# Shaping a minibinder against protein-L-isoaspartate O-methyltransferase 1

A phenylalanine sits among leucine, valine and charged side chains on the strands of our target, bacterial protein-L-isoaspartate O-methyltransferase 1. A 75-residue minibinder meets this surface with its second and third helices.

Target sequence: MTLSEADARNLALRALDRLGGPQAVYRSPRHPFSPTGMRVFTLDDVEIRIRYGEISSPAVIELAGYVFEIREDELILLFRPPSP

Starting binder: MSTMEKYESWRRELKALLREARRKGEKEAAEKARHAVLVVEIFMDLLRADPANEKYFPGLSRFYNEVARAVRRLL

Structure prediction before any mutation:
Amino acid sequence: MTLSEADARNLALRALDRLGGPQAVYRSPRHPFSPTGMRVFTLDDVEIRIRYGEISSPAVIELAGYVFEIREDELILLFRPPSP
Amino acid sequence: MSTMEKYESWRRELKALLREARRKGEKEAAEKARHAVLVVEIFMDLLRADPANEKYFPGLSRFYNEVARAVRRLL
Repeated sequence: MTLSEADARNLALRALDRLGGPQAVYRSPRHPFSPTGMRVFTLDDVEIRIRYGEISSPAVIELAGYVFEIREDELILLFRPPSP
Repeated sequence: MSTMEKYESWRRELKALLREARRKGEKEAAEKARHAVLVVEIFMDLLRADPANEKYFPGLSRFYNEVARAVRRLL
């Protein structure tokens, strides 16, 4: 199934909400024991991959070929899968 | 050269462009290069997890070439 950018963004926000919000995917003074590395899970039959962030390395989410950088207050689109 | 070796080469080139852009104070070039490094790195992770993710290679190849060209024009 091909997702629109809006649908992909909404799914990414839901995935982040499931994990506790965008701050929960970063290791920071507020979240000093947050995991590092990669988390993979499925939401609405879409495989979602999140690379946890650190001070010098932003968190990234990939789903259906879309890649977003996760910031505290927004998702920044970095890559859109090619159109059919 | 394997797809992973191509991605590794692109990552190295993009990081070199990022360093140059930062050294020259070219903020737009640096941001473009930084975003591209993140994209290449996540697709390297995808490919490691499942070889079927090689399907993104043509789109990622086009993406890499466009970004590298755009960054070099800004420098």

All structures and binding effects here are computed predictions, not experimental findings. Each step makes two changes to the baseline, meaning the best binder so far, and is compared with it.

## Step 1: L38W and I42D

Binder L38 rests on target P58, V60 and L78, and binder I42 on target M38, R49 and V67. What do L38W and I42D do?

Predicted binding is far weaker, and no reliable complex emerges. Tryptophan may crowd its neighbours, while aspartate would put charge against nonpolar surface.

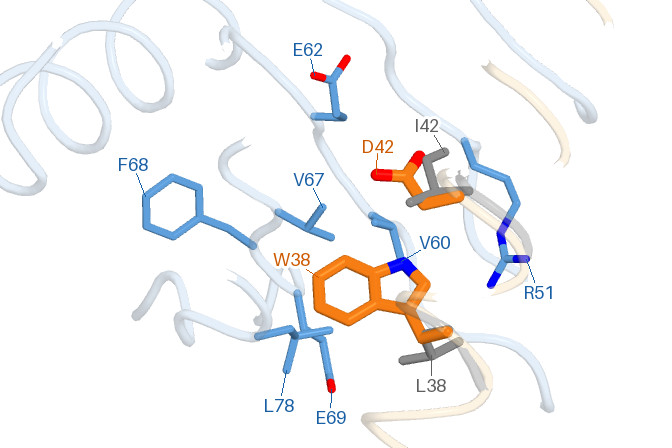
L38W and I42D laid onto the baseline pose, with old side chains gray, new ones orange and target residues, including V60, V67 and L78, blue. These views use one predicted model apiece and draw its polar contacts as dashes; the text counts only contacts that most of the models share.

## Step 2: L38I and V39I

Beside binder L38, which covers target P58, V60 and L78, binder V39 touches target L78 and F79. How do L38I and V39I fare?

They are predicted to impair binding severely, leaving the binder's placement uncertain. Both changes preserve hydrophobicity, so shape probably matters here too.

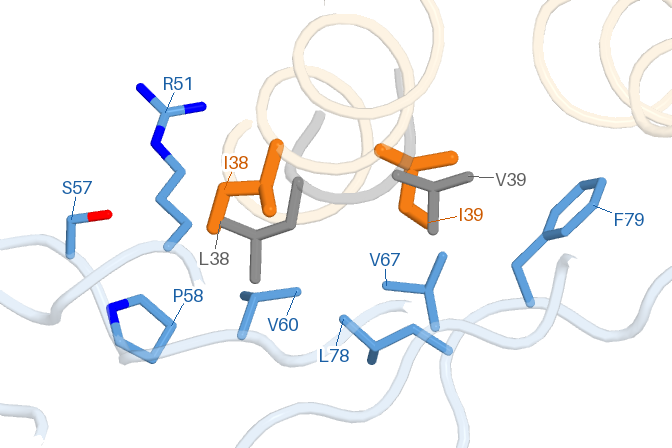
L38I and V39I near target P58, V60, L78 and F79.

## Step 3: F43A and F63L

Binder F43 and F63 both meet target F79, and the former also reaches target V67. What follows from F43A and F63L?

Predicted affinity is much lower, with no dependable pose. Removing two rings probably strips packing from around target F79, though their shares cannot be separated.

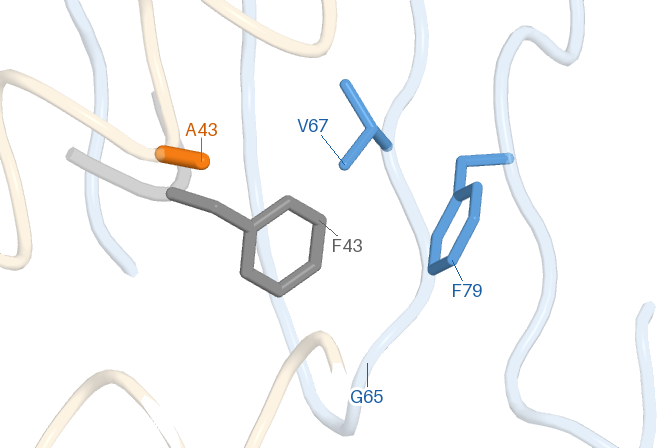
F43A beside target G65, V67 and F79.

## Step 4: H35F and F63V

Binder H35 lies against target L78, and binder F63 against target F79. What happens with H35F and F63V?

The pair is predicted to be very harmful, and the binding arrangement is unresolved. Valine may be too short to reach target F79, or the histidine's polarity may be missed.

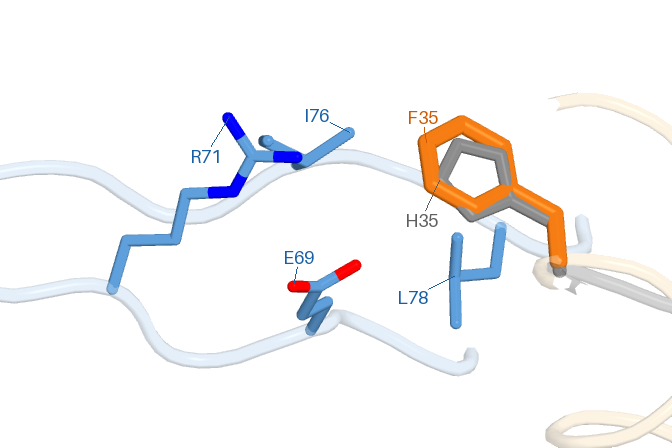
H35F among target E69, R71, I76 and L78.

## Step 5: A49E and D50S

Binder A49 only grazes target R49, while D50, in a binder loop, has no lasting contact. What do A49E and D50S bring?

Predicted binding is improved, and both changes enter the baseline. Binder E49 forms a salt bridge with target R49, despite the like charge of target E47 nearby. Binder D45 also gains a bridge to target R51, and binder I42 reaches target E62. Pairing acids with the target's arginines plausibly explains the gain, although S50 may contribute indirectly.

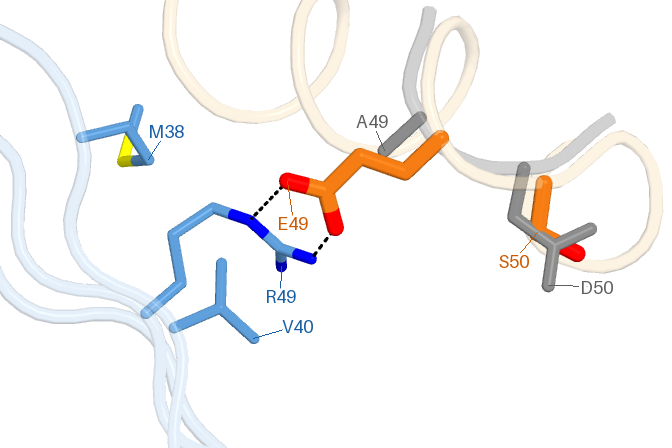
A49E and D50S with target M38, V40 and R49.

## Step 6: L38M and E49W

Binder L38 sits on target P58, V60 and L78, and binder E49 now pairs with target R49. How does the design respond to L38M and E49W?

Predicted binding is sharply reduced, and no trustworthy pose remains. Tryptophan cannot form the salt bridge, and flexible methionine may fit less snugly than leucine.

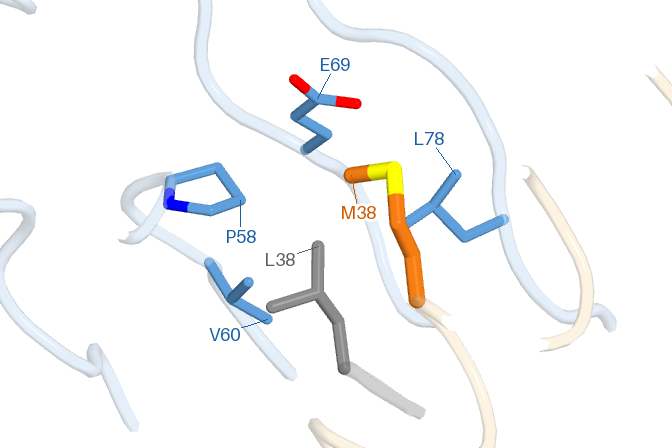
L38M near target P58, V60, E69 and L78.

## Step 7: H35R and I42F

Binder H35 touches target L78 and hydrogen-bonds to target E69; binder I42 contacts target M38, V60, E62 and V67. What comes of H35R and I42F?

Predicted binding is essentially unchanged, so the baseline stays. Binder R35 lies along target I76 and L78, and binder F42 covers target M38, V60 and E62. A few neighbouring contacts lapse, but the new side chains apparently preserve enough packing.

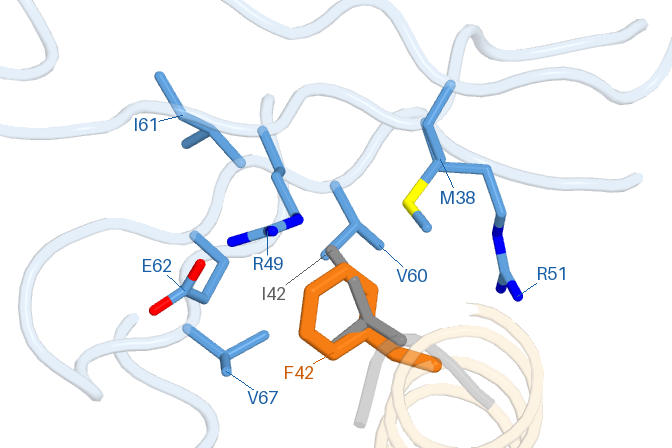
I42F among target M38, V60, E62 and V67.

## Step 8: I42D and E49S

With binder I42 against target M38, V60, E62 and V67, and binder E49 bridging to target R49, what is the effect of I42D and E49S?

Predicted affinity is far lower, and the complex cannot be modelled reliably. Aspartate would face nonpolar groups and the acidic target E62, probably a poor match, while serine gives up the charge pair.

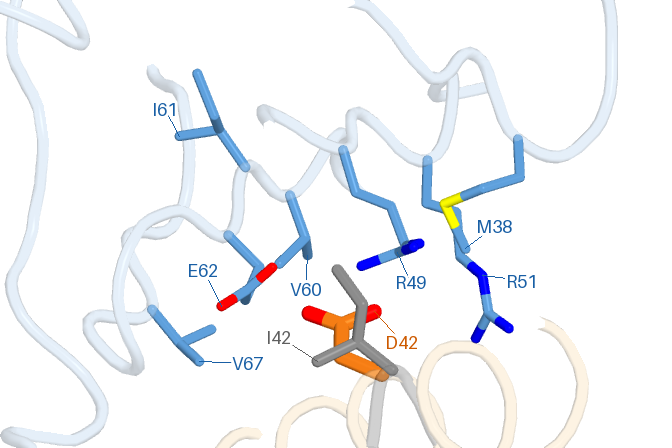
I42D laid onto the baseline pose near target M38, V60, E62 and V67.

## Step 9: F43M and L60T

Binder F43 spans target G65, V67 and F79, the last also touched by binder L60. Where do F43M and L60T lead?

They are predicted to impair binding greatly. Binder M43 keeps only target F79, and binder T60 has no stable partner. Thinner hydrophobic packing seems to outweigh contacts gained elsewhere.

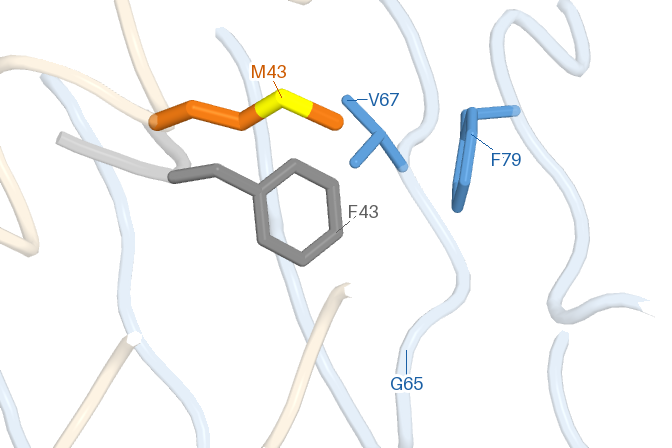
F43M beside target G65, V67 and F79.

## Step 10: E49D and L60R

Binder E49 pairs with target R49, and binder L60 leans on target F79. What about E49D and L60R?

Predicted binding is much weaker. Binder D49 keeps the salt bridge, but binder R60 makes no regular contact, and binder F43 loses target G65 and V67. This suggests that charge disturbs the nonpolar cluster, though the shorter acid may also cost something.

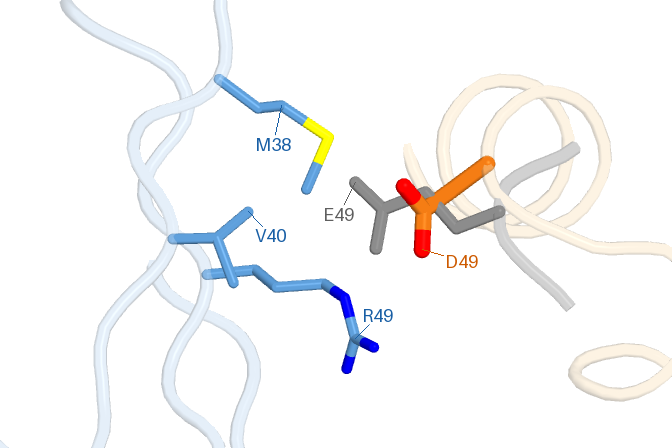
E49D with target M38, V40 and R49.

## Step 11: F43W and L46F

Binder F43 meets target G65, V67 and F79, while binder L46 lies across target R49 and E62. How do F43W and L46F compare?

Together they are predicted to be very harmful. Binder F46 keeps those partners and adds target M38, but binder W43 merely brushes target E62 and V67. The larger ring may not fit beside target F79.

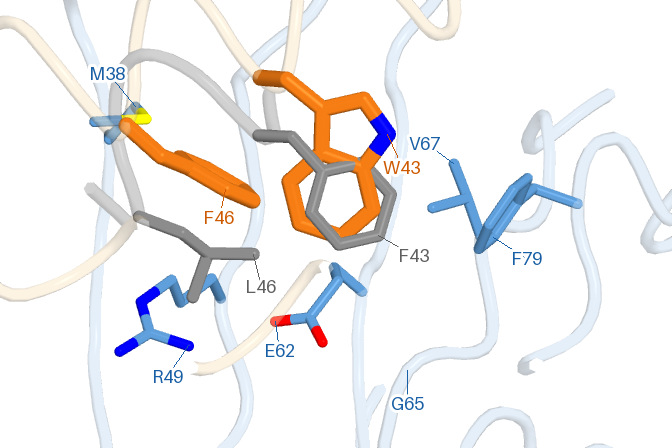
L46F and F43W near target M38, R49, E62, V67 and F79.

## Step 12: R34N and L46Y

Binder R34 bridges to target E69, close to the like-charged target R71; binder L46 touches target R49 and E62. What do R34N and L46Y do?

Predicted binding is greatly reduced, with no convincing pose. Losing the salt bridge or accommodating a bulky tyrosine could be responsible.

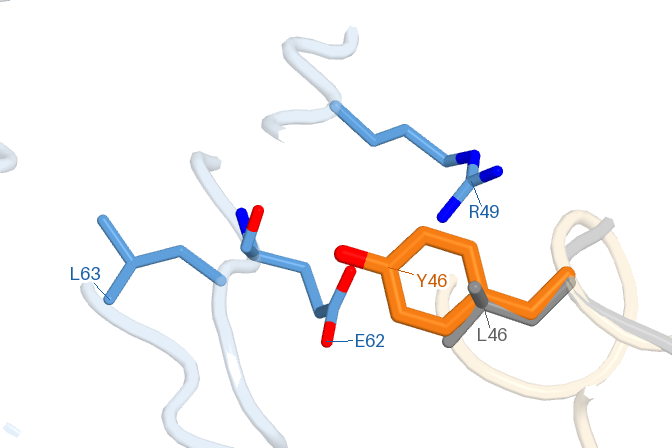
L46Y laid onto the baseline pose beside target R49, E62 and L63.

## Step 13: L38N and Y56S

Binder L38 covers target P58, V60 and L78, and binder Y56 rests on target G65. What results from L38N and Y56S?

Predicted affinity is lower. Binder N38 retains target V60 and hydrogen-bonds to target R51 and E69, while binder S56 has no steady partner. The new polar bonds apparently fail to repay the lost packing.

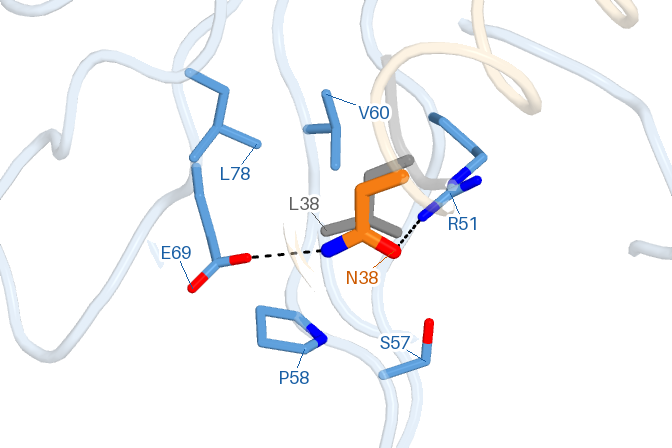
L38N among target R51, V60, E69 and L78.

## Step 14: R34S and E49Q

Binder R34 and E49 form salt bridges with target E69 and R49, respectively. How do R34S and E49Q fare?

Predicted binding is far weaker. Binder S34 no longer engages the target, and binder Q49 only skims target M38, V40 and R49. Both bridges are gone, suggesting that charge matters at one or both positions.

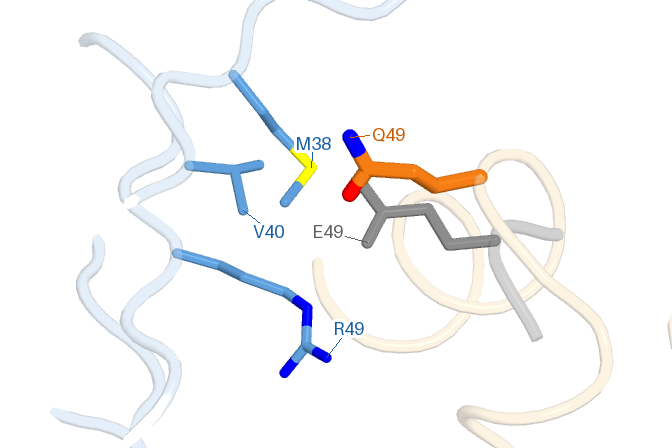
E49Q near target M38, V40 and R49.

## Step 15: L38N and E41H

Binder L38 contacts target P58, V60 and L78, and binder E41 bridges to target R51. What happens with L38N and E41H?

The changes are predicted to impair binding severely. Binder N38 touches target V60 and hydrogen-bonds to target E69; binder H41 meets target R51 without a salt bridge. The drop exceeds that of step 13, hinting that the acid matters.

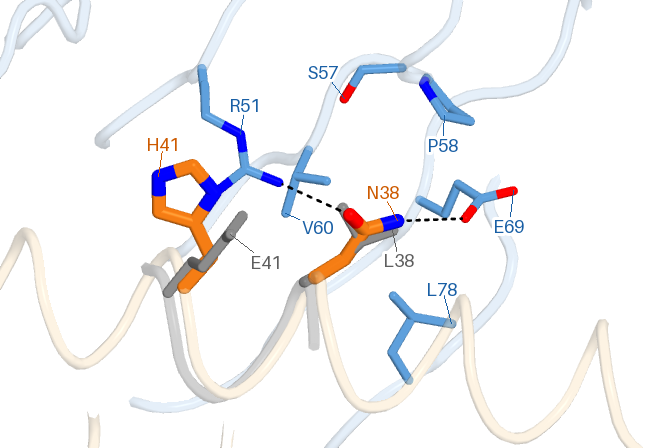
L38N and E41H with target R51, V60 and E69.

## Step 16: R48K and N53Y

Neither R48 nor N53 of the binder touches the target consistently. What follows from R48K and N53Y?

Predicted binding is stronger, and both changes join the baseline. Binder Y53 hydrogen-bonds to target R49 and E62, binder K48 rests on target T36, and binder E49 reaches target P35. Although some contacts lapse, tyrosine's reach and the added loop packing probably extend the interface. Neither change is tested alone.

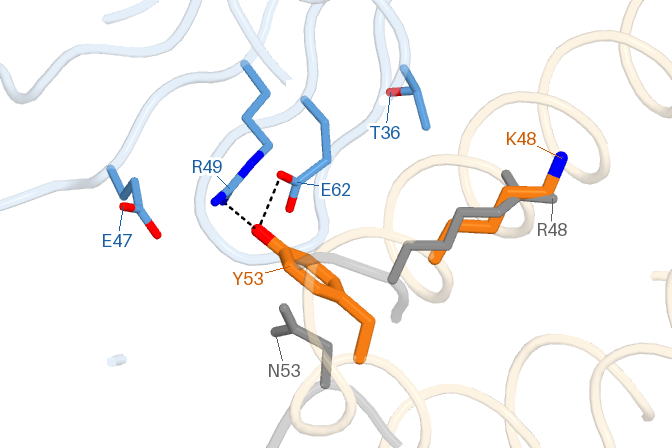
N53Y and R48K near target T36, E47, R49 and E62.

## Step 17: V39W and F43Y

Binder V39 sits against target L78 and F79, and binder F43 against target V67 and F79. What do V39W and F43Y bring?

Predicted affinity is much lower, and the binder finds no reliable placement. This patch may lack room for tryptophan or a partner for tyrosine's hydroxyl.

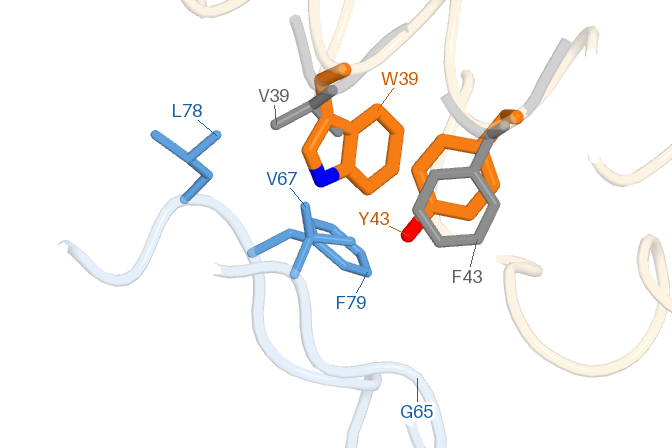
V39W and F43Y beside target V67, L78 and F79.

## Step 18: I42A and L47A

Binder I42 now touches target R51, V60 and V67, whereas binder L47 has no persistent target contact. What is the effect of I42A and L47A?

Predicted binding is sharply reduced. Binder A42 scarcely reaches target V60 and V67, and binder D45 and K48 lose their packing against target T36. Alanine probably leaves a gap at the interface, and L47A might also loosen the binder's fold.

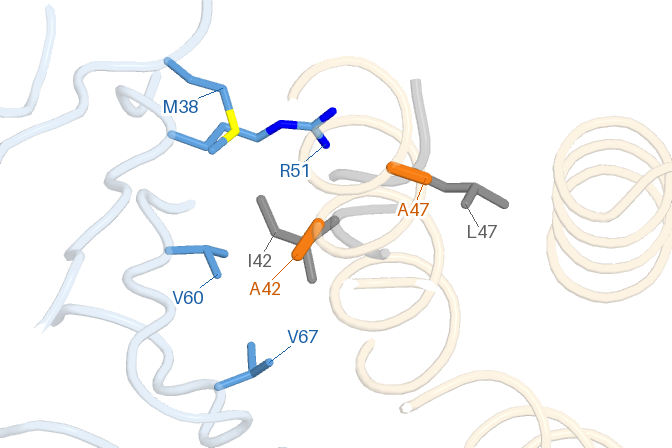
I42A and L47A with target M38, R51, V60 and V67.

## Step 19: D45N and L60A

Binder D45 touches target T36 and bridges to target R51, while binder L60 meets target F79. Where do D45N and L60A lead?

The pair is predicted to be very harmful. Binder N45 lies against target T36 and M38 but lacks the bridge, and binder A60 falls short of target F79. Either loss could account for the result.

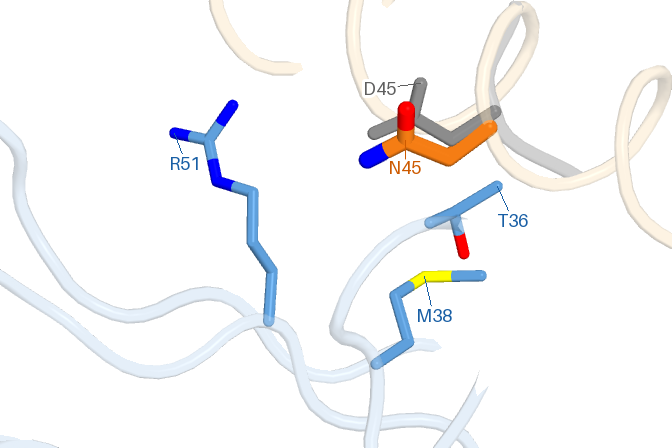
D45N near target T36, M38 and R51.

## The final design

The best design is the baseline from step 16, carrying R48K, A49E, D50S and N53Y. Its predicted binding is far stronger than the starting binder's, and its interface is modelled with confidence.

Final binder: MSTMEKYESWRRELKALLREARRKGEKEAAEKARHAVLVVEIFMDLLKESPAYEKYFPGLSRFYNEVARAVRRLL

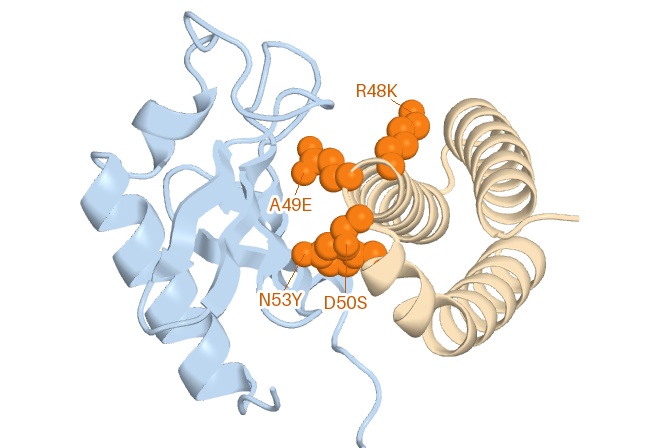
The final complex, with the target pale blue, the binder pale orange and side chains that differ from the start as orange spheres.

## What this target wants

The predictions favor a closely fitted hydrophobic centre: binder L38, V39 and I42 over target P58, V60, V67 and L78, and binder F43, L60 and F63 around target F79. Binder position 42 appears to need nonpolar bulk, with phenylalanine tolerated alongside H35R.

Around that centre, they favor complementary charges: binder R34 for target E69, binder E31 for target R71, binder E41 and D45 for target R51, and binder E49 for target R49. In the final model, that last glutamate also hydrogen-bonds to target S34 and T36. Binder L46 and Y53 supply packing and hydrogen bonds, respectively, to target R49 and E62, while binder K48 meets target T36.

Because changes come in pairs, individual preferences remain inferences. Still, the predictions argue against shrinking the central side chains or making them polar, crowding them with tryptophan, or neutralizing the salt bridges. They favor keeping the centre intact and adding polar contacts at its edge.